# Reshaping an antibody against FluMu Ner

A tryptophan in a loop between helices marks the site where this antibody Fv is modelled on its target, the Mu-like prophage FluMu DNA-binding protein Ner.

Target: MSVLEKPKKTAEQDWHRADILAELKKNGWSLRSLAKEGQVSYNTLKTVLDKSYPKMERLVANAIGVPPEVIWAGRFAERNKRPTLQHKY

Starting antibody: VH: QVQLQQSGPRLVRPSQTLSLTCAISGDSINARFSWWSWIRQSPSRGLEWLGRTNARSKRDDDYAVSVKSRITVNPDTSRNQFTLQLNSVTPEDTALYYCARTTFTSERSGTPFEYWGQGTLVTVSS VL: QSALTQPASVSGSPGQSITISCTGTSSDIGGHTLVSWYQQHPDKAPKVLLYEVSKRPSGVSSRFSGSKSGNTASLTISGLQAEDQADYHCSSYAGAYIIVFGGGTKLTVL

The predicted pose of the binder on its target:
Amino acid sequence: MSVLEKPKKTAEQDWHRADILAELKKNGWSLRSLAKEGQVSYNTLKTVLDKSYPKMERLVANAIGVPPEVIWAGRFAERNKRPTLQHKY
Amino acid sequence: QVQLQQSGPRLVRPSQTLSLTCAISGDSINARFSWWSWIRQSPSRGLEWLGRTNARSKRDDDYAVSVKSRITVNPDTSRNQFTLQLNSVTPEDTALYYCARTTFTSERSGTPFEYWGQGTLVTVSS
Amino acid sequence: QSALTQPASVSGSPGQSITISCTGTSSDIGGHTLVSWYQQHPDKAPKVLLYEVSKRPSGVSSRFSGSKSGNTASLTISGLQAEDQADYHCSSYAGAYIIVFGGGTKLTVL
């Protein structure tokens, strides 16, 4: 099995940053070129590798062609513990 | 105004290769964050997604398990079109074939098939 | 046999509300929030009604709404109108870059 396939046995776990960067490159993107496309700074986009950032997550996922919850299952699991509230209590 | 125009034969003999073409106007096949699919429809099975390609990507294309051994979807950037090749067809491959486009955006994480071709009815029969 | 199960047909009268179900597994509807719904009139290509379970594209009537619970997604059409008579299809992301469809539901407006 090549490093190109994400292991399916890792439940609710984010992809490793190296795997994210590799998949971007296979889809014709670097972080710098993707940041330019998304009209953000390189440093702004780079932060998605280290912390939860929904808008940057969507930009990366769009470039790879999967939903961001495929790449960041752990981040999405944490968001689901605090579901969107319609009103404050 | 993106439009998808399909062409290809309406009758294919069993064991032969089904080939269809989807010509794109109003945008480039290299448009960013765009994925190009083939989908077919039959009365008994409904809609069935077959596979997709991205003209920018160098990784293997994504194909439905049921056809993965027989299918190829190819972008052709010089003609701004993409093709379906389905090998070794049987009467069960008789269907109305559609091409379709999905565009991922900054506001959406999973996008529907927003643009569809007009459909091509392909009959597989001796 | 389709990957997602829909009723073969439903019917309603003008002004009523109807609901079309779409049932899958934990690998598709149950595991993701990526259900789409399509309306298809005779001899026409499908047109997207909803995506990401409940979001409406621009130009789609607010009479169409969507939800999911567990492995079942639902399309609700309120204030039923004659032009709603069509086939309705659901789809979901099913992991491994795969998309699956339901078998379709014919809606008759009486």

All structures and effects on binding are computed predictions, not measurements. Numbering is sequential along each chain. Each mutant is compared with the baseline, the best design so far.

## Heavy-chain S57R and light-chain Y93D

Is predicted binding tighter or looser after S57R/Y93D? Neither, really, so the baseline stands. Heavy-chain Arg57 keeps serine's hydrogen bond to target Asn27. Light-chain Asp93 gives up most of tyrosine's packing against target Pro67 and Val70, at no evident net cost.

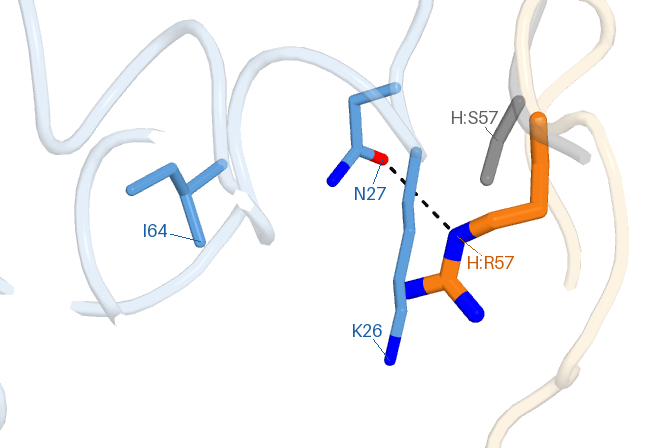
Heavy-chain S57R, old side chain gray and new orange, with target Lys26, Asn27 and Ile64 in blue. Here and below, any dashes link polar atoms that lie close in one sampled model; a bond that most other predictions lack is treated as absent in the text.

## Heavy-chain R56K and light-chain L34Y

Does R56K/L34Y favor or disfavor the modelled complex? It favors it, and both replacements enter the baseline. In CDR-L1, leucine meets only target Pro67, whereas the larger tyrosine spans Pro67, Pro68 and Glu69, hydrogen-bonding to the glutamate. This may outweigh heavy-chain Lys56 losing arginine's bond to the target Gly28 backbone.

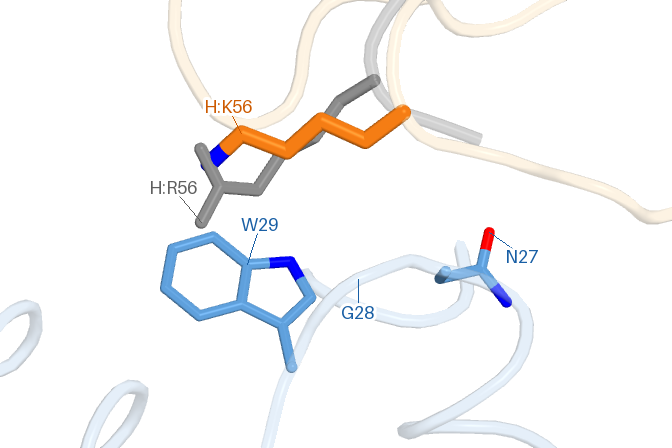
Heavy-chain R56K with target Asn27, Gly28 and Trp29.

## Heavy-chain R32K/F104L

Is R32K/F104L expected to enhance binding? No, to reduce it. Heavy-chain Lys32 keeps the salt bridge to target Glu37 but loses the hydrogen bond to its backbone. Heavy-chain Leu104 still rests against target Asn62 and Gly65. Either replacement could be responsible.

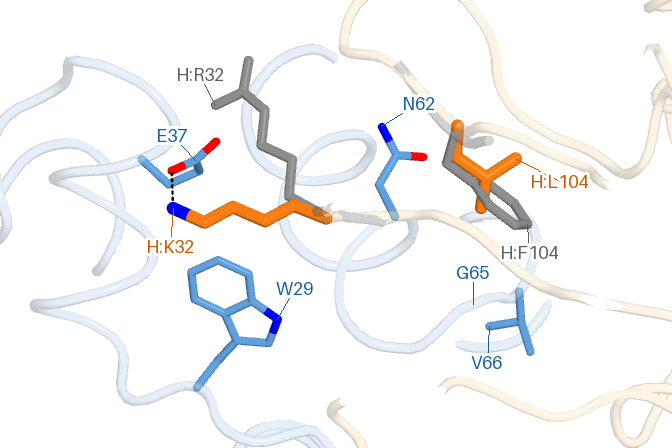
Heavy-chain R32K/F104L with target Glu37, Asn62 and Gly65.

## Light-chain Y34L

Tighter or looser predicted binding after Y34L? Looser. Leucine contacts target Pro67 and Glu69 but lacks tyrosine's reach to Pro68 and its hydrogen bond. This lone reversion shows that the tyrosine itself contributes.

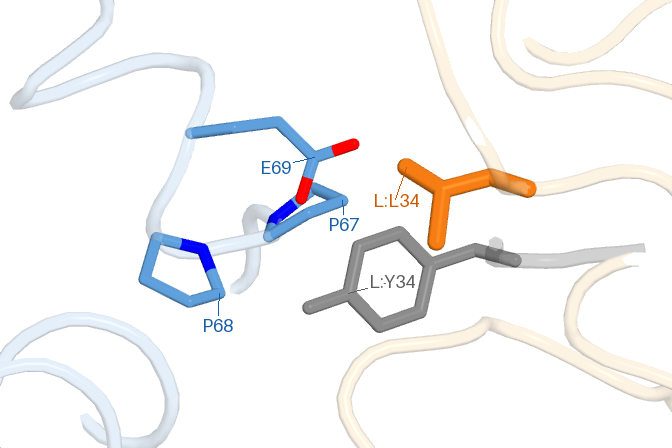
Light-chain Y34L with target Pro67, Pro68 and Glu69.

## Heavy-chain R52T/S109M and light-chain Y97A

Is complex formation favored or disfavored by R52T/S109M/Y97A? Strongly disfavored, in a prediction that yields no reliable arrangement. The mutant removes the side chains linking heavy-chain Arg52 to the target Gly65 backbone and light-chain Tyr97 to target Glu23, a plausible cause.

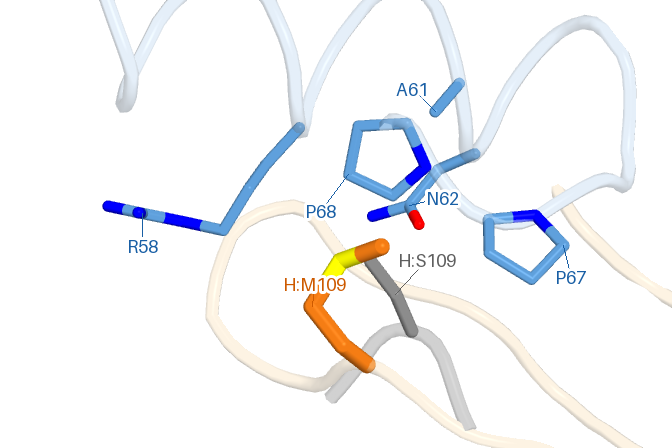
Heavy-chain S109M with target Arg58, Asn62 and Pro68.

## Heavy-chain S57E and light-chain Y93Q/Y97I

Does S57E/Y93Q/Y97I enhance computed binding? No, it greatly reduces it. The replaced residues' hydrogen bonds to target Asn27, Gly65 and Glu23 disappear. The antibody shifts, and heavy-chain Arg59 also loses its salt bridge to target Glu23.

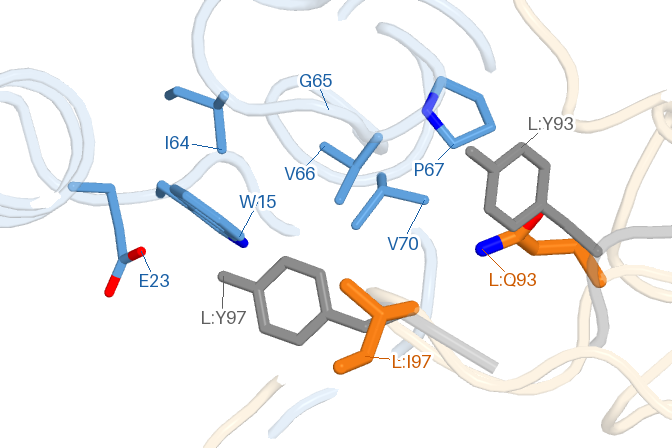
Light-chain Y93Q/Y97I with target Glu23, Gly65, Val66 and Pro67.

## Heavy-chain F104Y

Is modelled binding tighter or looser after F104Y? Much looser. The CDR-H3 phenylalanine lies against target Asn62 and Gly65. Tyrosine adds only a hydroxyl, yet this mutant cannot be placed confidently, so contacts offer no explanation.

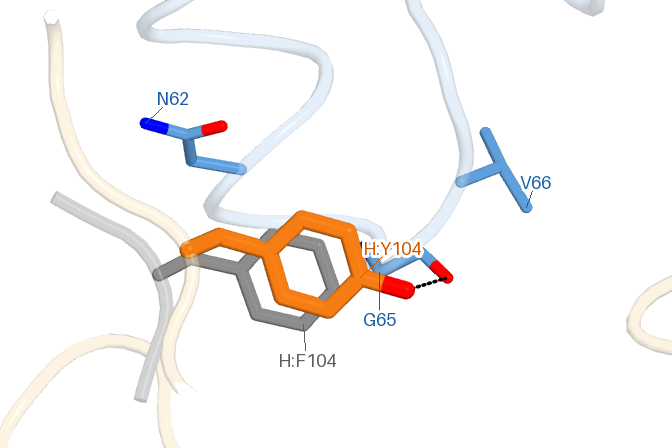
Heavy-chain F104Y with target Asn62, Gly65 and Val66.

## Light-chain Y93D/A96R/Y97N

Does Y93D/A96R/Y97N favor or disfavor the predicted complex? It strongly disfavors it. The CDR-L3 tyrosines cover target Val66 and Pro67 and hydrogen-bond to Glu23 and Gly65. Their smaller, polar successors apparently cannot cover this nonpolar stretch, and light-chain Arg96 finds no lasting partner.

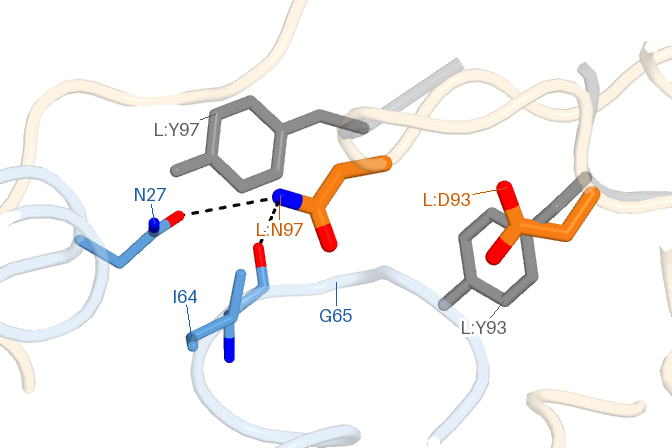
Light-chain Y93D/Y97N with target Asn27, Ile64 and Gly65, the old binder overlaid on the new pose.

## Heavy-chain R52L/K56E/S57F

Is R52L/K56E/S57F predicted to enhance binding? No, to reduce it sharply, with no dependable pose. In CDR-H2, leucine and phenylalanine side chains cannot reproduce the hydrogen bonds to target Gly65 and Asn27, though the charge reversal may also matter.

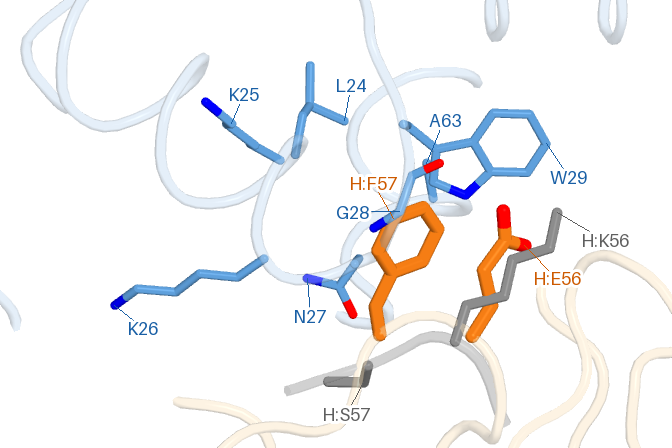
Heavy-chain K56E/S57F overlaid on the earlier pose, with target Asn27, Gly28 and Trp29.

## Heavy-chain R59F and light-chain Y93T

Tighter or looser computed binding after R59F/Y93T? Far looser. Uncharged heavy-chain Phe59 cannot keep arginine's salt bridge to target Glu23. Light-chain Thr93 loses the bond to target Gly65 and only grazes Pro67. Since an earlier mutant tolerates losing this tyrosine, suspicion leans toward the salt bridge.

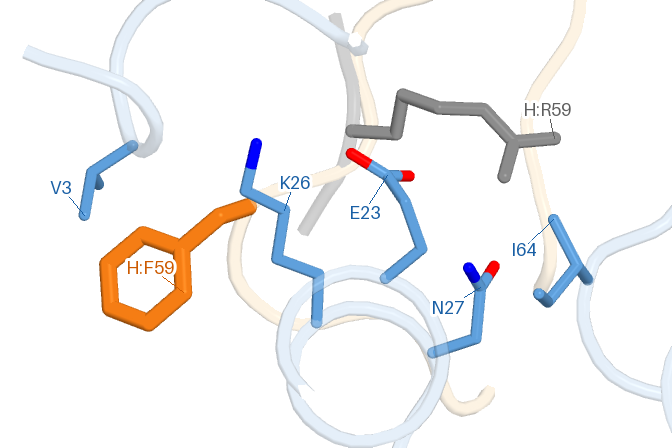
Heavy-chain R59F with target Glu23, Lys26 and Asn27.

## Heavy-chain K56R/S109P and light-chain Y34L

Is the modelled complex favored or disfavored by K56R/S109P/Y34L? Heavily disfavored. The antibody repositions: light-chain Leu34 meets target Trp29 instead of the prolines, and heavy-chain Pro109 meets target Asn62. Proline may distort CDR-H3, but its effect cannot be separated from the reversions.

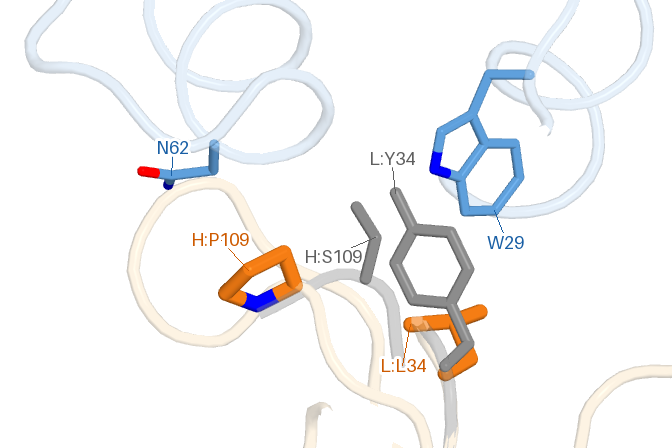
Light-chain Y34L and heavy-chain S109P with target Trp29 and Asn62, the old binder overlaid on the new pose.

## Heavy-chain F33I

Does F33I enhance predicted binding? Yes, and it joins the baseline. In CDR-H1, isoleucine retains target Trp29, Leu34 and Asn62, trading Leu59 and Ala63 for Glu37. Heavy-chain Trp35 gains contact with target Ile64 and a hydrogen bond to the Asn62 backbone, although heavy-chain Arg32 loses its salt bridge. The smaller hydrophobic side chain may let the loop settle better.

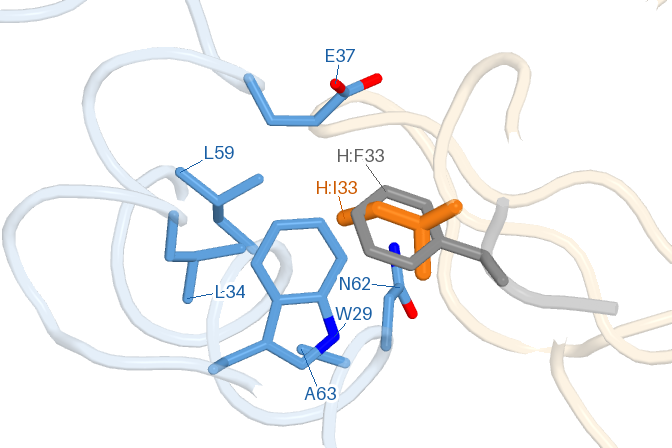
Heavy-chain F33I with target Trp29, Leu34, Glu37 and Asn62.

## Heavy-chain W35H

Is binding expected to be tighter or looser after W35H? Much looser. Tryptophan covers target Ile64 and Gly65 while bonding to the Asn62 backbone. Histidine merely brushes this area, probably because its ring is too small to do both jobs.

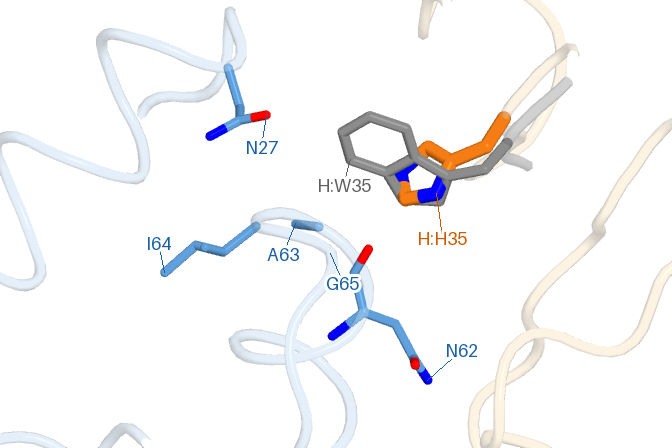
Heavy-chain W35H with target Asn62, Ile64 and Gly65.

## Heavy-chain F104Y and light-chain A96S/Y97R

Does F104Y/A96S/Y97R favor or disfavor the computed complex? It favors it, and this mutant becomes the baseline. Heavy-chain Tyr104 adds contact with target Leu59, and light-chain Ser96 reaches target Val70. Light-chain Arg97 stays against target Val66, exchanging a hydrogen bond with Glu23 for one with the Ile64 backbone. No replacement earns sole credit, and the earlier F104Y result suggests that its effect depends on its surroundings.

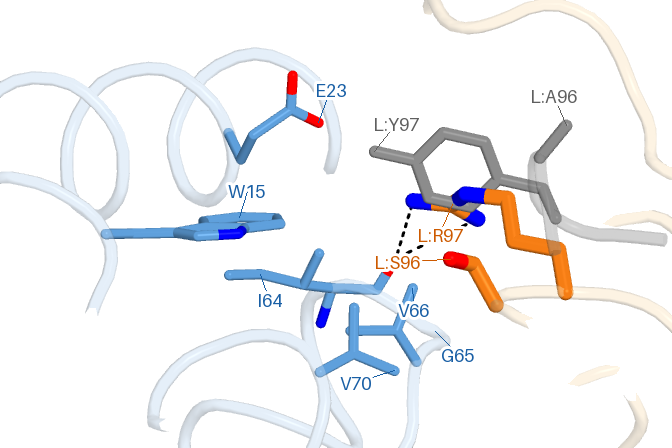
Light-chain A96S/Y97R with target Glu23, Ile64, Val66 and Val70.

## Heavy-chain S106E and light-chain R97Y

Does S106E/R97Y enhance modelled binding? No, it is about unaltered, and the baseline stays. Heavy-chain Glu106 gains a salt bridge to target Lys55, and light-chain Tyr97 bonds to target Glu23 again. Losses elsewhere, including heavy-chain Ser57's bond to target Asn27, may offset these gains.

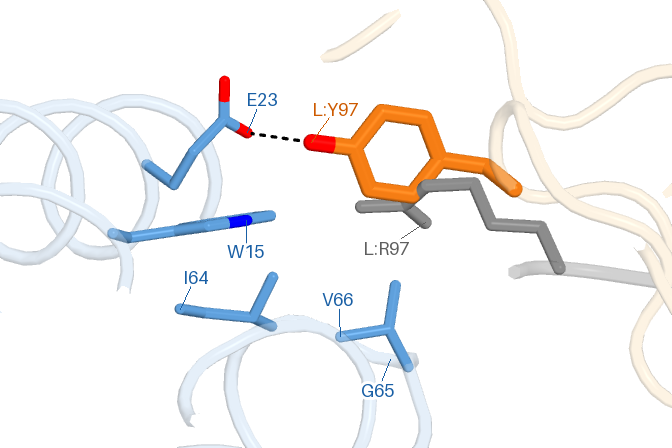
Light-chain R97Y with target Glu23, Ile64 and Val66.

## Heavy-chain R32S/T111S and light-chain Y34N

Tighter or looser predicted binding after R32S/T111S/Y34N? Far looser. Light-chain Asn34 loses tyrosine's hold on target Asn62, Pro67 and Pro68, while heavy-chain Ser111 hardly reaches target Asn62, which threonine contacts. Heavy-chain Arg32 is already peripheral in this baseline, so the other replacements seem likelier causes.

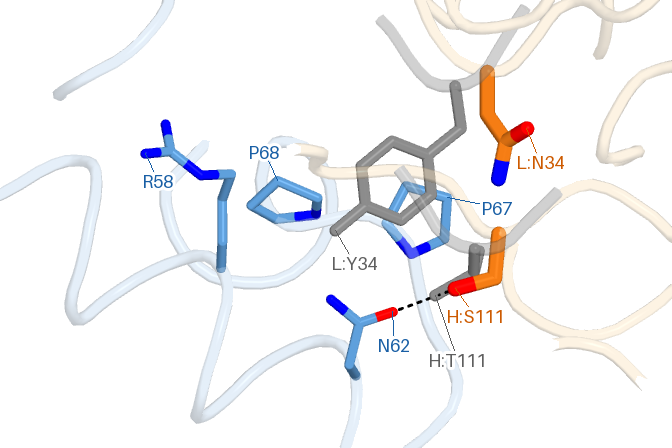
Light-chain Y34N and heavy-chain T111S with target Asn62, Pro67 and Pro68.

## What Ner asks of a binder

The best design combines heavy-chain F33I/R56K/F104Y with light-chain L34Y/A96S/Y97R. Its interface is confidently modelled, and its predicted binding is far better than at the start.

Final antibody: VH: QVQLQQSGPRLVRPSQTLSLTCAISGDSINARISWWSWIRQSPSRGLEWLGRTNAKSKRDDDYAVSVKSRITVNPDTSRNQFTLQLNSVTPEDTALYYCARTTYTSERSGTPFEYWGQGTLVTVSS VL: QSALTQPASVSGSPGQSITISCTGTSSDIGGHTYVSWYQQHPDKAPKVLLYEVSKRPSGVSSRFSGSKSGNTASLTISGLQAEDQADYHCSSYAGSRIIVFGGGTKLTVL

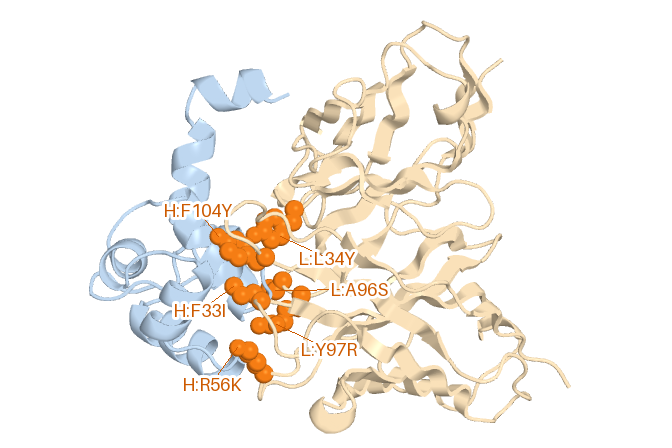
The final complex, target pale blue and binder pale orange, with changed side chains as orange spheres.

The predictions favor large, hydrogen-bonding aromatics along the target stretch from Asn62 to Glu69, most clearly heavy-chain Trp35 and light-chain Tyr34. Beside target Trp29 and Leu34, they prefer isoleucine to phenylalanine at heavy-chain position 33.

Evidence from combined replacements also favors keeping polar links: heavy-chain Arg52 to the target Gly65 backbone, heavy-chain Arg59 to target Glu23, and a partner for target Asn27 at heavy-chain position 57. Light-chain position 97 suits tyrosine or arginine, both able to cover target Val66 and hydrogen-bond nearby.

Mutants that shrink those two key aromatics or strip several polar links fare poorly in the predictions. Heavy-chain Tyr104 is supported only alongside other replacements, so it should not be assumed to transfer on its own.